User: What is the target, and where does the binder sit?

Target sequence: MCLAFPARLVELGPDGHEGVVELWGVKRKVSLALVDKSKLIPGRTYVVVHAGFAISILDEEEAKRTLELLDEVLAEARSA

Starting binder: DRVERQRAIVDVLLRAARSLLARLEEEGDDDPERAAILQAKFDLIEREMDEVADKYNNDGSISEDEALQLLSDYFFDAVPLLISIIEALQ

Reply: The target is a HypC/HybG/HupF family hydrogenase formation chaperone. Its largely hydrophobic site includes the N-terminal loop around F5, the strands and turn from V21 to R28, and a helix bearing V73 and L74. The 90-residue minibinder meets it with helices 1 and 3. All structures and outcomes here are computed rather than measured.

User: Gain, loss or no change from binder mutation F75H?

Reply: A large predicted loss. F75, on helix 3, rests against target L23, W24 and V26, whereas histidine gives no reliable pose. It is probably too polar for that patch.

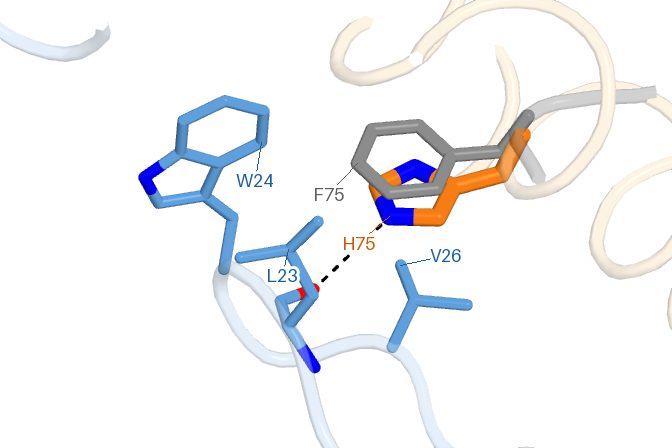
F75H by target L23, W24 and V26, with the old side chain gray, the new orange and target residues blue. These views use one predicted model apiece and draw its polar contacts as dashes; the text counts only contacts that most of the models share.

User: Does Q6R with I83T leave binding intact?

Reply: No, predicted binding is impaired. Q6 on helix 1 meets target V26, and I83 on helix 3 meets target F5. The variant's placement is uncertain, and either the added charge or the reduced hydrophobic surface could be responsible.

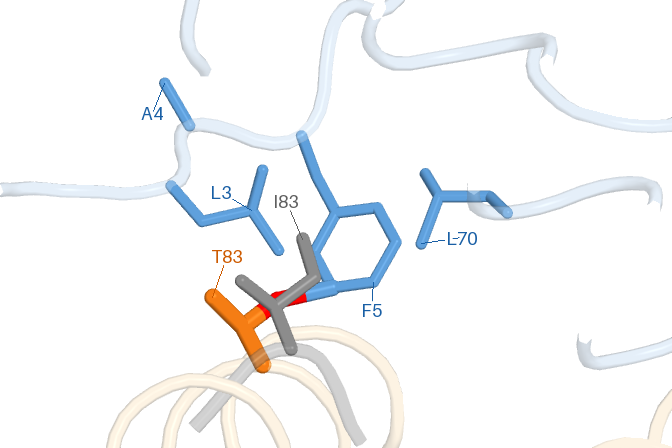
I83T by target L3, F5 and L70.

User: Which direction does affinity move with R15M and E87D?

Reply: Downward, in the prediction. R15 on helix 1 grazes target A77 and R78, while E87 on helix 3 contacts target L3. Aspartate may fall short, but there is no dependable pose to check.

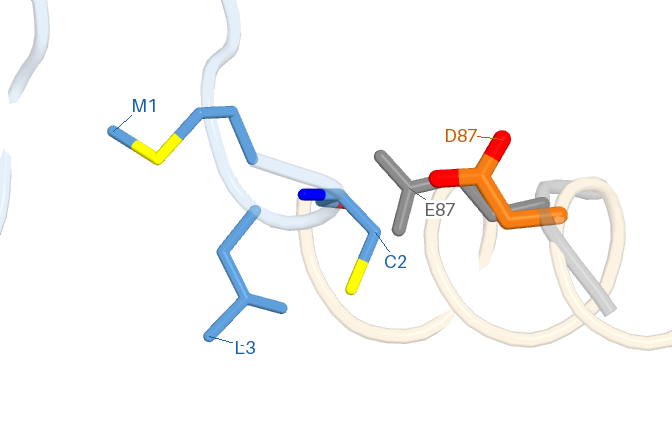
E87D by target M1, C2 and L3.

User: Does the R15L, L82K variant hold on more tightly?

Reply: Seemingly not; its modelled grip loosens greatly, with no clear docking position. Both original residues make only light contact, helix 3's L82 with target L70 and V73. Lysine's charge may suit those neighbors poorly.

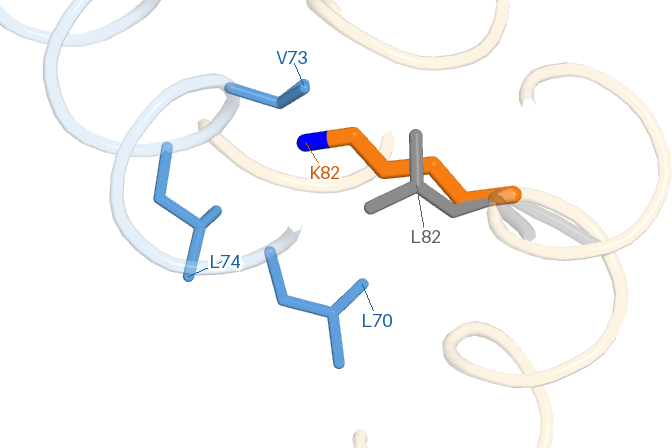
L82K by target L70, V73 and L74.

User: Report the expected outcome of F75L relative to the baseline, still the starting design.

Reply: Likely improved, so it becomes the baseline. Leucine keeps target W24 and V26 but gives up L23, while binder I9 and F76 leave V26. The position seems to need hydrophobicity without needing a ring.

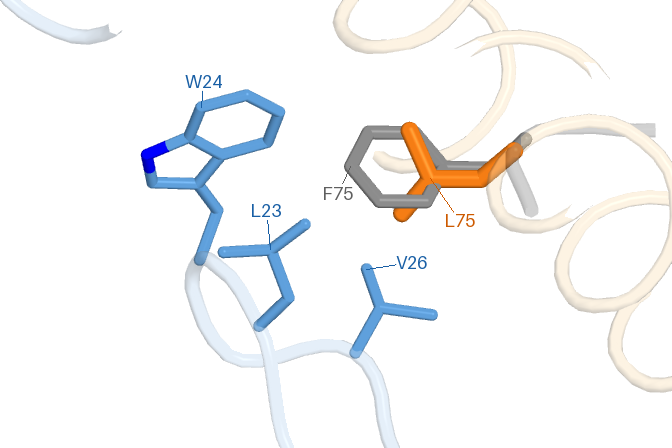
F75L by target L23, W24 and V26.

User: Gain, loss or no change from R2E with R5Q?

Reply: A predicted gain, and both join the baseline. Neither helix 1 position steadily touches the target before or after, so contacts don't explain it. Less positive charge near the helix's N-terminus might stabilize it.

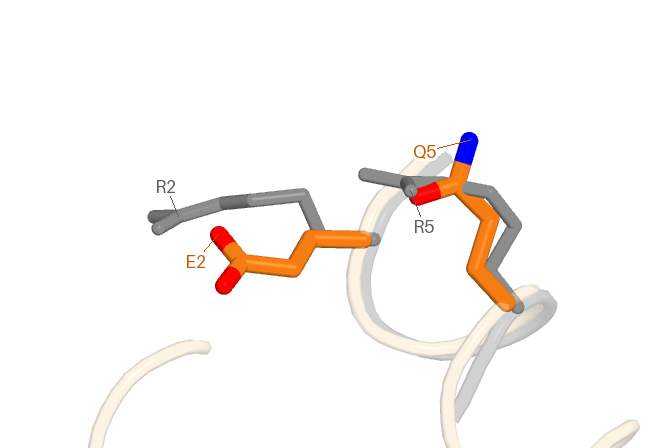
R2E and R5Q, with no target residue close enough to draw.

User: Does F76S with E87T leave binding intact?

Reply: No, predicted binding suffers severely, leaving no trustworthy pose. In the baseline, F76 on helix 3 nestles among target F5, A7, V21, R28 and V49. Binder E87 touches target C2 and L3 and hydrogen-bonds to L3's backbone. Serine probably leaves the pocket unfilled, and threonine may not reach the backbone.

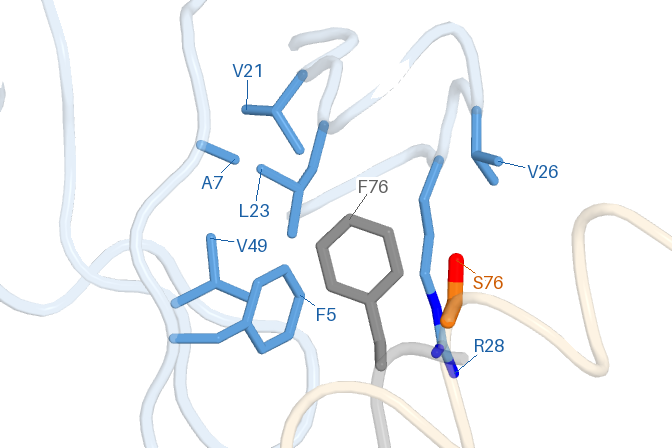
F76S by target F5, A7, V21, R28 and V49.

User: Which way does affinity move with L20F?

Reply: Downward, as computed. Either side chain at this helix 1 position meets target V73, so the contacts offer no clear cause.

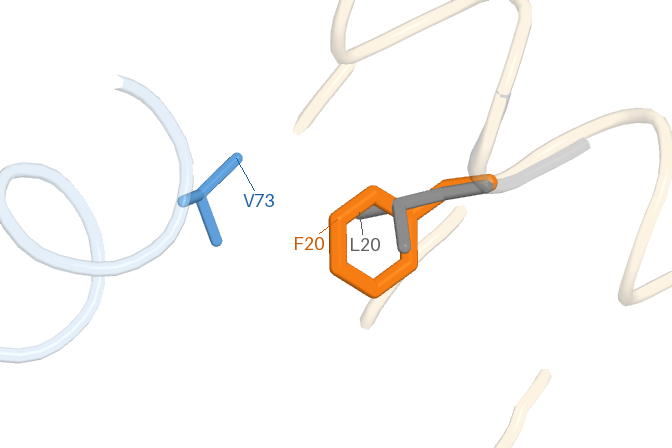
L20F by target V73.

User: Does the D73S, V79F variant hold on more tightly?

Reply: Seemingly not; its predicted grip is far looser and its placement unresolved. On helix 3, D73 forms a salt bridge with target R28, and V79 lies against target F5 and W24. Serine removes the charge, and phenylalanine may crowd those rings.

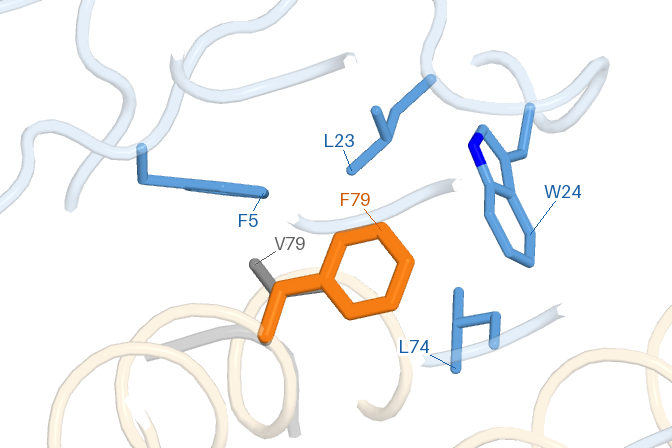
V79F by target F5, L23, W24 and L74.

User: Report the expected outcome of A16F with V79M.

Reply: Likely far worse than the baseline. On helix 1, A16 skims target V73, L74 and A77, whereas phenylalanine presses on V73, E76 and A77. Binder M79 keeps target F5 and W24 and adds L70. However, binder V12 shifts from target L74 to A77, and binder L20 and L75 lose target V73 and W24, respectively. The added bulk may disturb the existing fit.

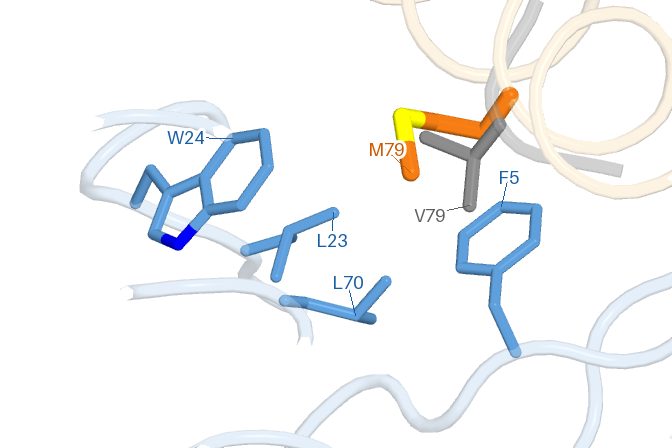
V79M by target F5, W24 and L70.

User: Gain, loss or no change from Q6M?

Reply: A predicted loss. Methionine still meets target V26, but binder R15 loses its hydrogen bond to target A77's backbone, and binder L20 leaves target V73. Helix 1 may sit differently.

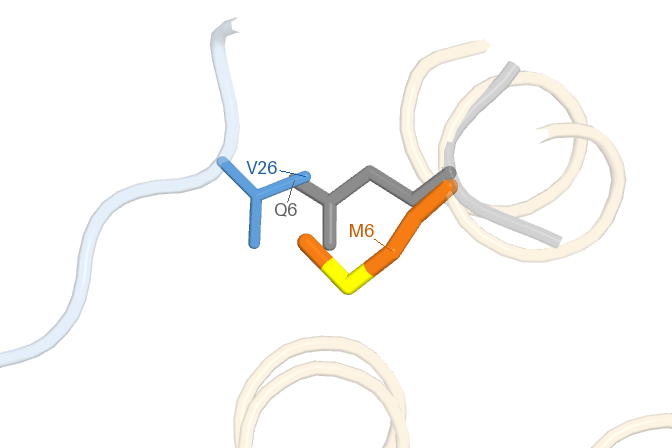
Q6M by target V26.

User: Does I83A with E87D leave binding intact?

Reply: No, modelled binding is greatly impaired. Alanine still touches target L3 and F5, but aspartate keeps only C2, losing L3 and its hydrogen bond. Binder L13, F76 and L82 also lose target L74, F5 and V73, respectively, suggesting that the shorter pair loosens the wider interface.

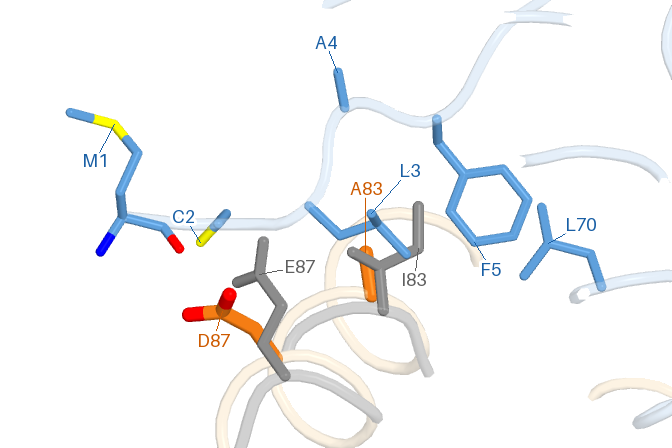
I83A and E87D by target C2, L3 and F5.

User: Which direction does affinity move with I83W?

Reply: Sharply downward, by prediction. Tryptophan trades target L3 and F5 for T66, L69, L70 and a hydrogen bond to A4's backbone. Binder S84 picks up target L3, but binder E87 loses its whole hold on that loop. The ring probably displaces more useful contacts than it makes.

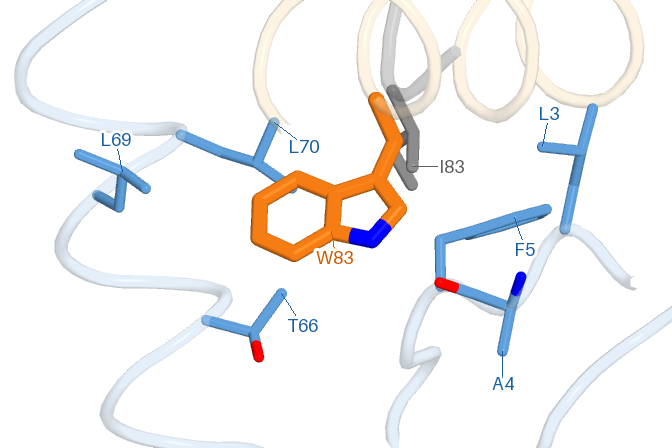
I83W by target A4, T66, L69 and L70.

User: Does the I9V, Q90A variant hold on more tightly?

Reply: Seemingly not; its computed grip loosens. Valine on helix 1 keeps target W24 and adds V26, and binder I86 gains target V73. At the binder's tail, alanine loses glutamine's faint contact with target L3 and L69. These changes don't clearly explain the loss.

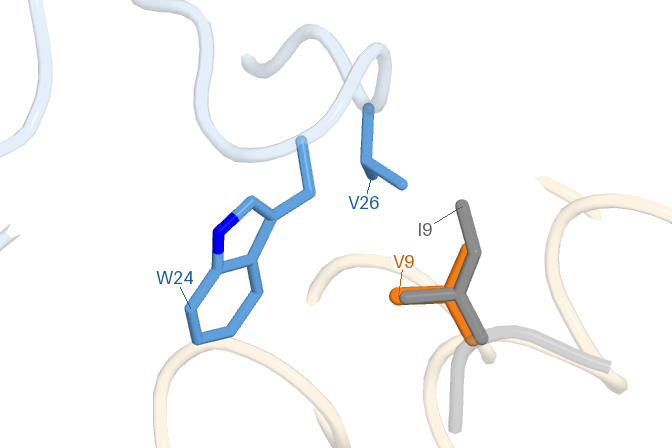
I9V by target W24 and V26.

User: Report the expected outcome of E87P.

Reply: Likely impaired relative to the baseline. Proline loses target C2 and L3, hydrogen bond included, and may distort helix 3. Binder L89 gains target T66 and L69, but binder L13, L20 and L82 lose contacts farther along that target helix.

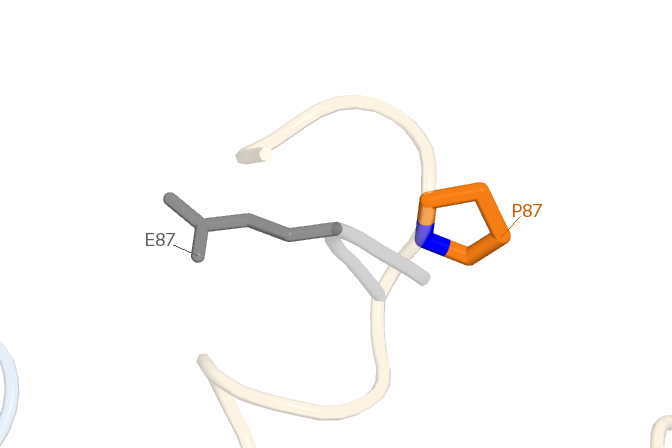
E87P, with the old binder overlaid on the new pose and no target residue close enough to draw.

User: Gain, loss or no change from V12M with L75V?

Reply: A predicted loss. Methionine on helix 1 preserves contact with target L74 and R78, and binder I86 gains target V73. Binder V75 keeps target V26 but loses W24, so it may be too short, though this trial doesn't isolate it.

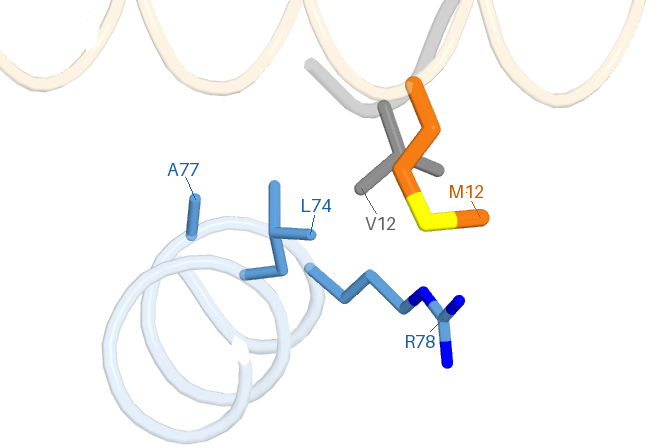
V12M by target L74, A77 and R78.

User: Does Q6H with L13V leave binding intact?

Reply: Yes, and predicted binding improves, so both helix 1 mutations enter the baseline. Histidine retains target V26, and valine retains target W24 and L74. Binder V12 gains target A77 as binder L20 leaves target V73. The helix may settle more comfortably, but neither mutation can take sole credit.

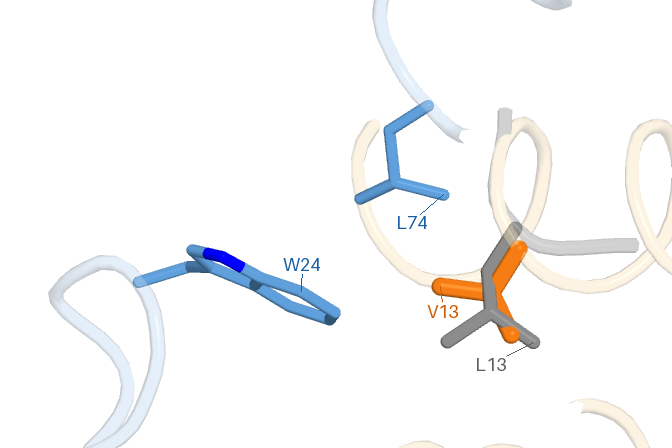
L13V by target W24 and L74.

User: Which way does affinity move with V13A and I83V?

Reply: Downward, as modelled. Alanine loses target W24 and only brushes L74, while valine swaps target L3 and F5 for L70. Binder L20 and L82 gain contacts on the target helix, but binder V12 loses target A77. Both replacements may be too small to reach their former partners.

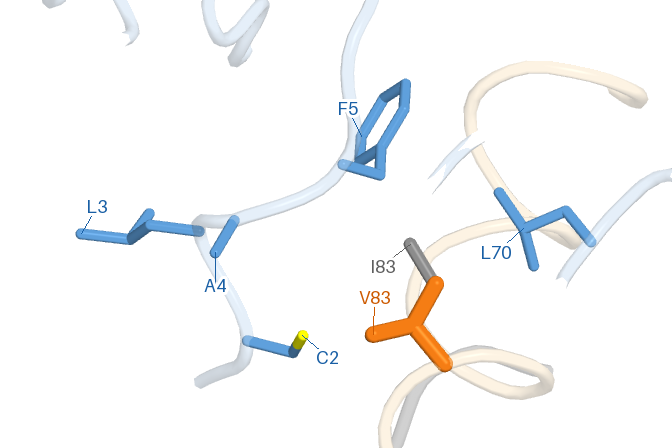
I83V by target L3, F5 and L70.

User: Does the V12S, E87S variant hold on more tightly?

Reply: Seemingly not; its expected grip loosens. Valine's packing against target L74, A77 and R78 fades, as does glutamate's against C2 and L3. The backbone hydrogen bonds made by binder R15 and E87 vanish, although binder L20 regains target V73. Serine is plausibly too polar at 12 and too short at 87.

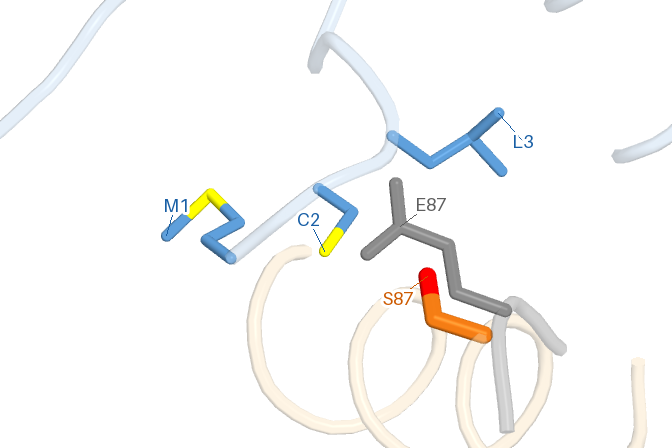
E87S by target M1, C2 and L3.

User: Which design is best overall?

Reply: The one carrying R2E, R5Q, Q6H, L13V and F75L, which is predicted to be far better than the start and has a confidently modelled interface.

Final binder: DEVEQHRAIVDVVLRAARSLLARLEEEGDDDPERAAILQAKFDLIEREMDEVADKYNNDGSISEDEALQLLSDYLFDAVPLLISIIEALQ

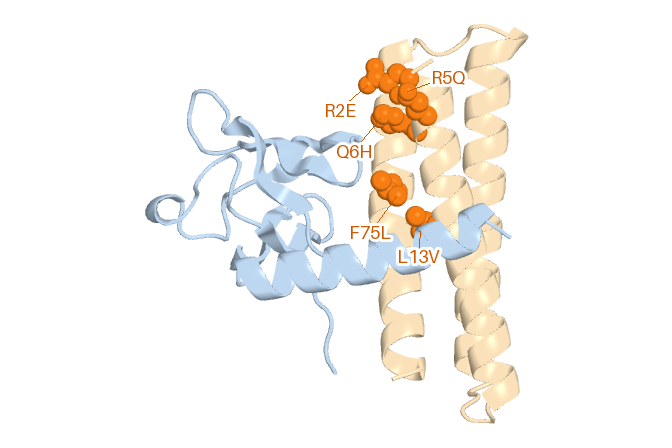
The final complex, with the target pale blue, the binder pale orange and side chains changed from the start as orange spheres.

User: What does this target want from a binder?

Reply: The predictions favor a closely fitted hydrophobic face with polar contacts at its edges. On binder helix 3, that means aromatic F76 in the pocket by target F5 and V21, leucine at 75 against target W24 and V26, and moderately sized V79 and I83 around target F5. On binder helix 1, I9, V12 and V13 span target W24 and L74, with H6 beside target V26.

At the edges, binder E87 and R15 have the length to reach the target backbone at L3 and A77, and binder D73 pairs with target R28. Many of these positions change only in pairs, so their individual importance is inferred.

The predictions disfavor extra bulk at binder 20 and 83, histidine at 75, methionine at 6 and proline at 87. Paired mutations also caution against enlarging 79, shortening 83 or 87, and putting polar side chains into the hydrophobic center.